# Mutating a nanobody against a Bacteroidota transporter

A phenylalanine sits beside a tyrosine on a loop of the target, a Bacteroidota transporter (possibly one domain of it), forming an aromatic patch against which a nanobody is modeled. All structures and binding outcomes here come from computation, not measurement.

Target: MKLKKITVVILFIITSNFIKAQQFNSDNYVTMPHGTGTFVITTGERDAMISTVFTLLKNFEFNIQANLYWEDRANNIPNRYTTNVFGKYMFWENKQKNGGAAVFLGIGKSPGYFTIDKYSDMQKNYWTAVPVSIPFLNTVFWDIMPGAMVNFDYNDENVRTTAWGFTYSTRLAIYKVIPETAIVGEIFGTEGKAYSQPEYKVGLRWEPNSWIVLAGTYGAALNGNKGAGFELGIVIFTPSFLKKDFIKNNVMTY

Starting nanobody: QVQLQESGGGLVQAGGSLRLSCAASGRTFSIQAMGWFRQAPGKEREFVAAVNWDGGKTYNADSVKGRFTISRDNAKNTVSLQMNSLKPEDTAVYYCAAITFNANTLSPDIYWGQGTQVTVSS

Numbering runs sequentially along each chain, without an antibody scheme. Mutations are always in the binder, and the residues they contact belong to the target. The starting design is the first lead.

## F101W and L106Q

In CDR3, F101 packs on the target's M149 and N151, and L106 on N125. Together, these mutations may render the binder more potent than the starting design, by prediction, and the variant becomes the current lead.

W101 keeps both contacts and adds A194, while Q106 hydrogen-bonds to N84. A larger ring and a polar amide plausibly suit these mixed surfaces, though neither is tested alone.

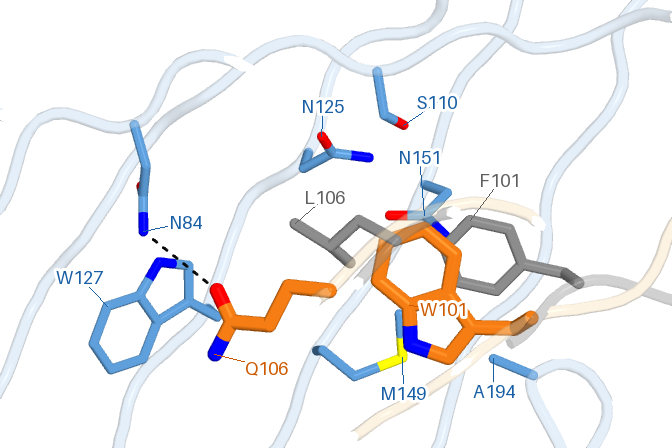
F101W and L106Q near target M149, N151, A194 and N84, with old side chains gray, new ones orange and target residues blue. Throughout, dashed lines are the polar contacts of just the one model drawn; some don't hold up in repeat predictions, and the text doesn't count them.

## A33N and N104R

A33 in CDR1 lies against the aromatic pair, Y113 and F114. N104 in CDR3 hydrogen-bonds to N25 and K201 and touches F188. The computed verdict is strongly destabilizing for binding, and the lead stays.

The variant has no reliable placement on the target, so contacts cannot explain the loss.

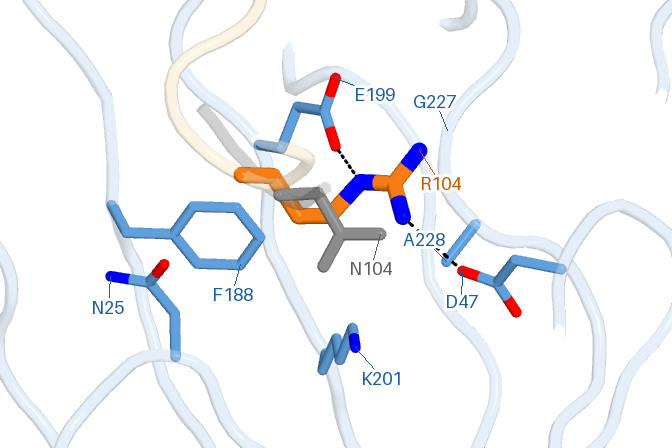
N104R with target N25, D47, F188 and K201.

## F29D and A33N

F29 in CDR1 rests on the target's G192 and K193, and A33 on the aromatic pair. When introduced into the current lead, these mutations are predicted to impair binding, and they are dropped.

D29 only grazes K193, and N33 trades ring packing for a hydrogen bond to the G112 backbone. Losing nonpolar contact at either position could be the cost.

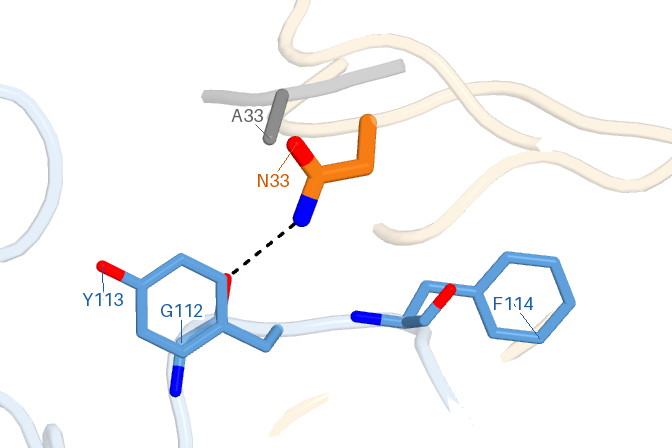
A33N with target G112, Y113 and F114.

## F29D and N104R

This variant replaces both the ring lying on G192 and K193 and the amide bonded to N25 and K201. As modeled, it appears to impair binding severely, leaving the lead unchanged.

No trustworthy pose emerges. Both pairings with N104R fare worse than F29D with A33N, which suggests that arginine fits poorly in this version of the binder.

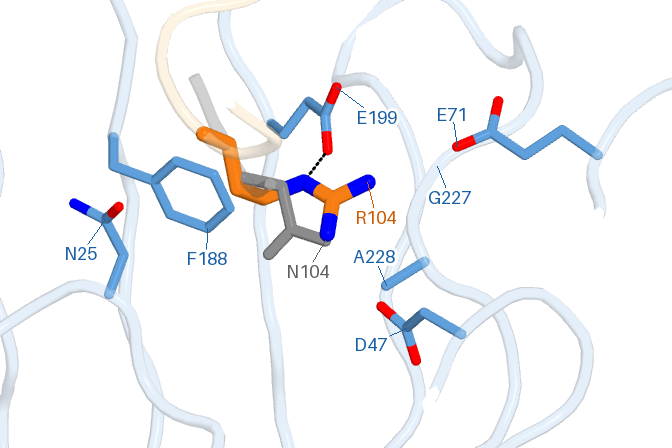
N104R with target N25, D47, E71 and F188.

## N52Y and P108V

N52 in CDR2 touches Y113, and P108 in CDR3 touches P111. All told, the variant is predicted to bind much more weakly than the current lead and is set aside.

Its position on the target is uncertain. Removing proline might loosen CDR3, but this pair cannot establish that.

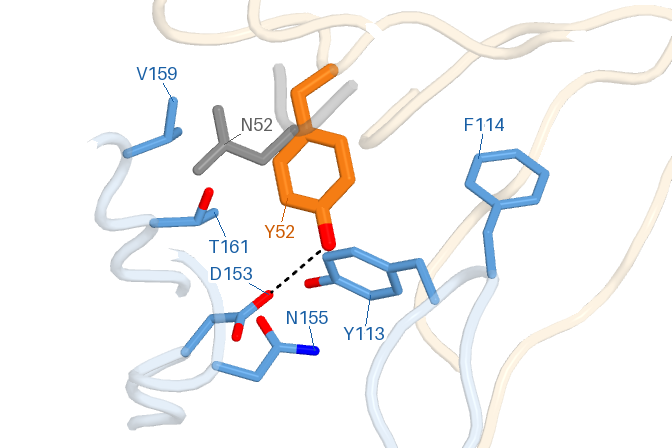
N52Y with target Y113, D153, V159 and T161.

## R27V and Q106S

R27 in CDR1 forms a salt bridge with E191 and packs on Y195, while Q106 bonds to N84. With these mutations, the modeled binder holds the target more loosely, so the lead stands.

The pose shifts, with V27 against N223 and the S106 backbone bonded to the target's S110. The binder's W101 also loses A194. The shorter side chains probably cannot reach their former partners.

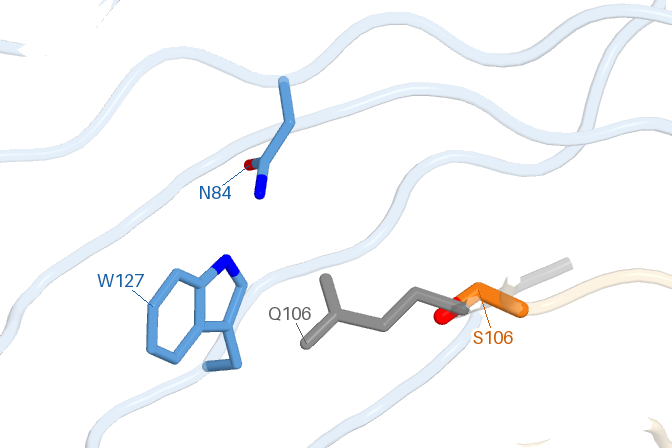
Q106S with target N84 and W127.

## D54S and I110M

D54 in CDR2 packs on T161 and pairs with K193. The backbone of I110 in CDR3 bonds to R73. Predictions suggest these mutations may render the binder less potent than the current lead, and neither is kept.

The model cannot settle on a pose. Serine cannot form the salt bridge, which is one possible cost.

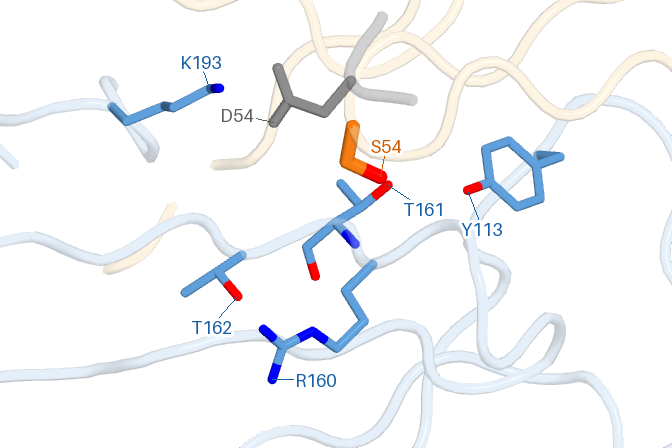
D54S, with the variant laid onto the earlier design's pose, near target T161 and K193.

## N52Y and I99Y

N52 touches Y113, while I99 in CDR3 packs on both Y113 and F114. The computed verdict is roughly neutral for binding, and the current lead is retained.

Y52 keeps Y113, adds V159 and hydrogen-bonds to D153, whereas Y99 holds Y113 but loses F114. Gains and losses may cancel. Since Y52 is accommodated here, P108V becomes the likelier cause of the earlier drop.

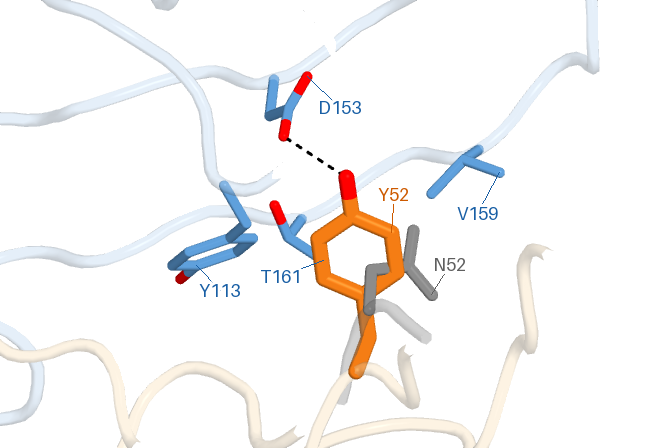
N52Y with target Y113, D153, V159 and T161.

## G56Y and K57G

In CDR2, G56 brushes V159, and K57 lies against D156 and V159. Introduced together, the mutations are expected to impair binding heavily and are not carried forward.

No dependable pose is found. Moving the glycine could distort the CDR2 turn, though that is conjecture.

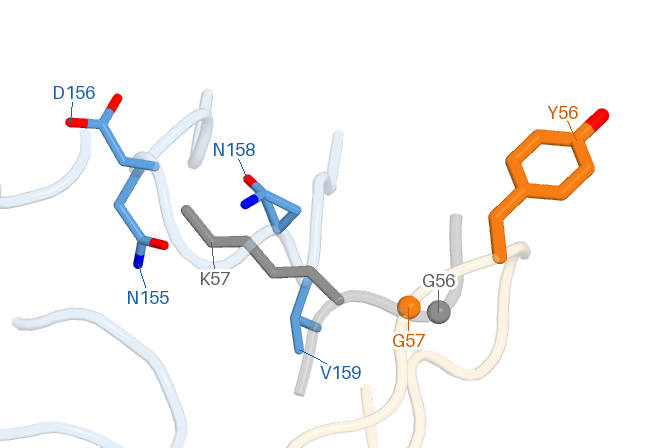
G56Y and K57G with target N155, D156, N158 and V159.

## G35R and T105G

G35 at the end of CDR1 makes slight contact with F114, and T105 in CDR3 packs on D47 and Y69. The modeled variant appears to bind far less well than the current lead, which stays.

Without a credible pose, the cause is open. Arginine may crowd the aromatic patch, and glycine has no side chain to rest on Y69.

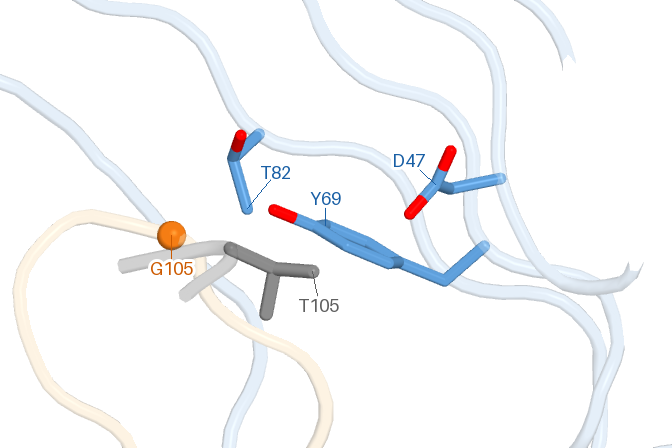
T105G with target D47, Y69 and T82.

## I99E and D109N

I99 packs on the aromatic pair, and D109 in CDR3 forms salt bridges with the target's R46 and R73. All told, this variant is predicted to bind much more strongly and becomes the current lead.

In a shifted pose, E99 pairs with R80, packs on G112 and F114, and hydrogen-bonds to the backbone of Y113 and F114. N109 has no persistent partner, and the bridge from binder R27 to target E191 is lost. Glutamate may suit the loop by satisfying its backbone while still packing against it, but its effect is not separated from that of D109N.

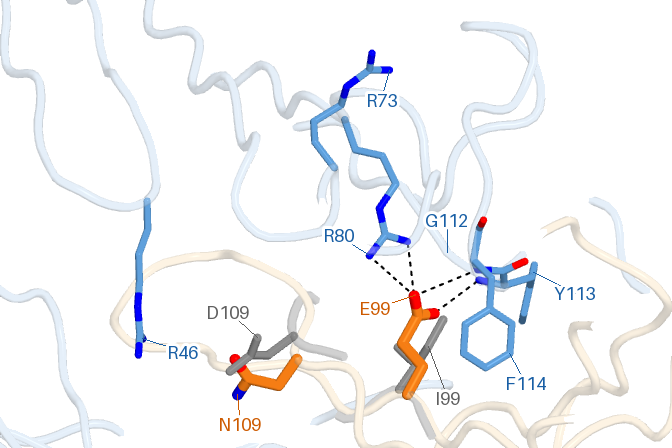
I99E and D109N with target R46, R73, R80, Y113 and F114.

## G55D and N102T

G55 in CDR2 lightly touches D156 and R160, as N102 in CDR3 does S196 and E199. With this pair, the predicted hold on the target is looser, and the lead is unchanged.

D55 finds no stable contact, while the T102 backbone bonds to N151. The pose moves, separating binder F29 from target W164 and binder A103 from target M149. That lost packing may outweigh the new polar contacts.

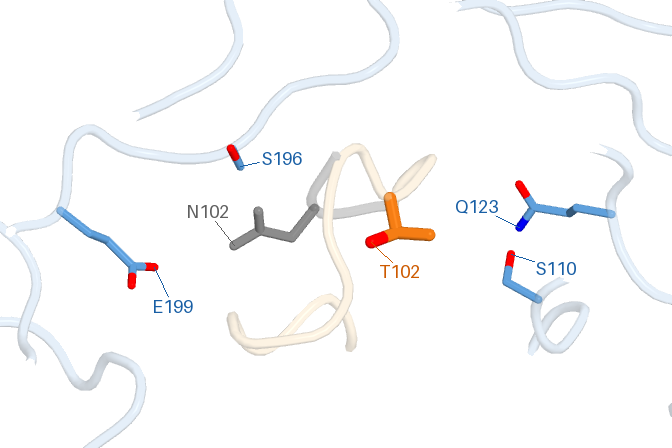
N102T with target S110, Q123, S196 and E199.

## G55D and N104R

G55 skims D156 and R160. In the current lead, N104 packs on F188 and G189 and hydrogen-bonds to G189, T190 and S196. By prediction, these mutations may render the binder more potent, and the variant takes the lead.

The pose shifts again, and D55 only brushes R160. R104 forms salt bridges with D47 and E71 and packs on F188 and A228, despite the like charge of R46 nearby. Those bridges are a plausible source of the gain. The earlier N104R variants had different partner mutations and lacked I99E and D109N, so its value probably depends on context.

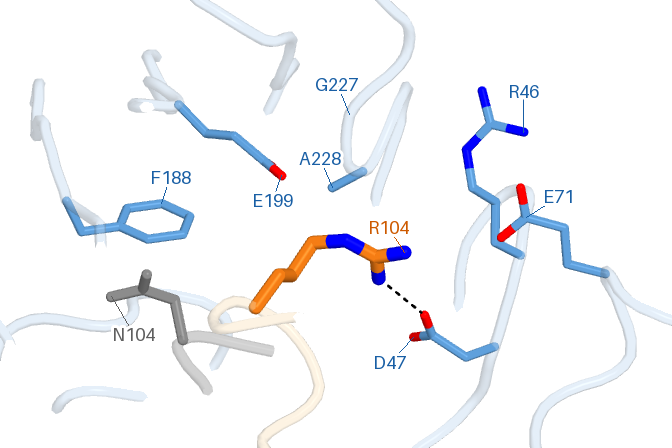
N104R with target R46, D47, E71, F188 and A228.

## S107N and I110H

In CDR3, S107 sits loosely near the target's R80, T82 and S110, while I110 packs on Y113. The computed verdict is strongly destabilizing for binding, and both mutations are discarded.

N107 bonds to D47 and touches Y69. H110 bonds to D72 and packs on I77 and F114. As the pose shifts, however, the binder's F29 and I31 lose their backbone bonds to K193, so the new contacts may come at the expense of CDR1.

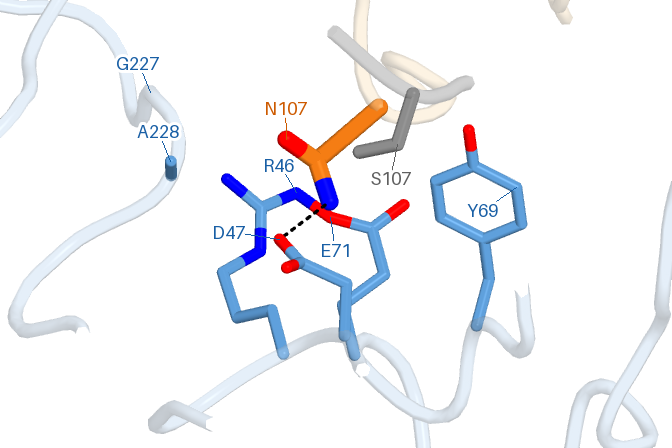
S107N, with the old binder laid onto the new pose, near target D47, Y69 and E71.

## The best design and what the target favors

The best design carries G55D, I99E, F101W, N104R, L106Q and D109N. It has a confidently modeled interface and is predicted to bind far better than the start.

Sequence: QVQLQESGGGLVQAGGSLRLSCAASGRTFSIQAMGWFRQAPGKEREFVAAVNWDDGKTYNADSVKGRFTISRDNAKNTVSLQMNSLKPEDTAVYYCAAETWNARTQSPNIYWGQGTQVTVSS

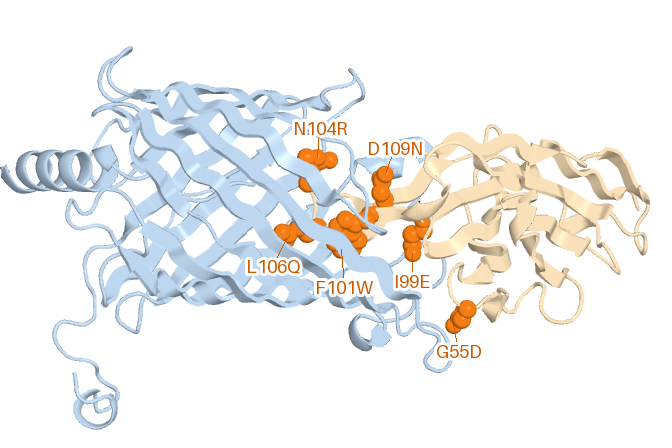
The whole final complex, with the target pale blue, the binder pale orange and side chains that differ from the start as orange spheres.

The predictions favor nonpolar binder residues around the target's Y113 and F114, namely A33, F37, F47, P108 and I110, with glutamate at 99 bonding to the loop backbone. The target's K193 is held by the binder's aromatic F29, acidic D54 and CDR1 backbone. The framework also contributes, with R45 and W112 against target N75 and I77.

Elsewhere in CDR3, the models favor a large aromatic at 101 against M149, threonine at 105 against Y69, and an amide at 106 that reaches N84. Arginine at 104 suits the acidic D47 and E71, but is favored only alongside E99, N109 and D55.

The predictions discourage polar replacements at binder positions 29 and 33, bulk at 35 or 56, loss of the proline at 108, and new bonds that pull CDR1 away from K193. Every mutation is tested in a pair, so these preferences remain inferences.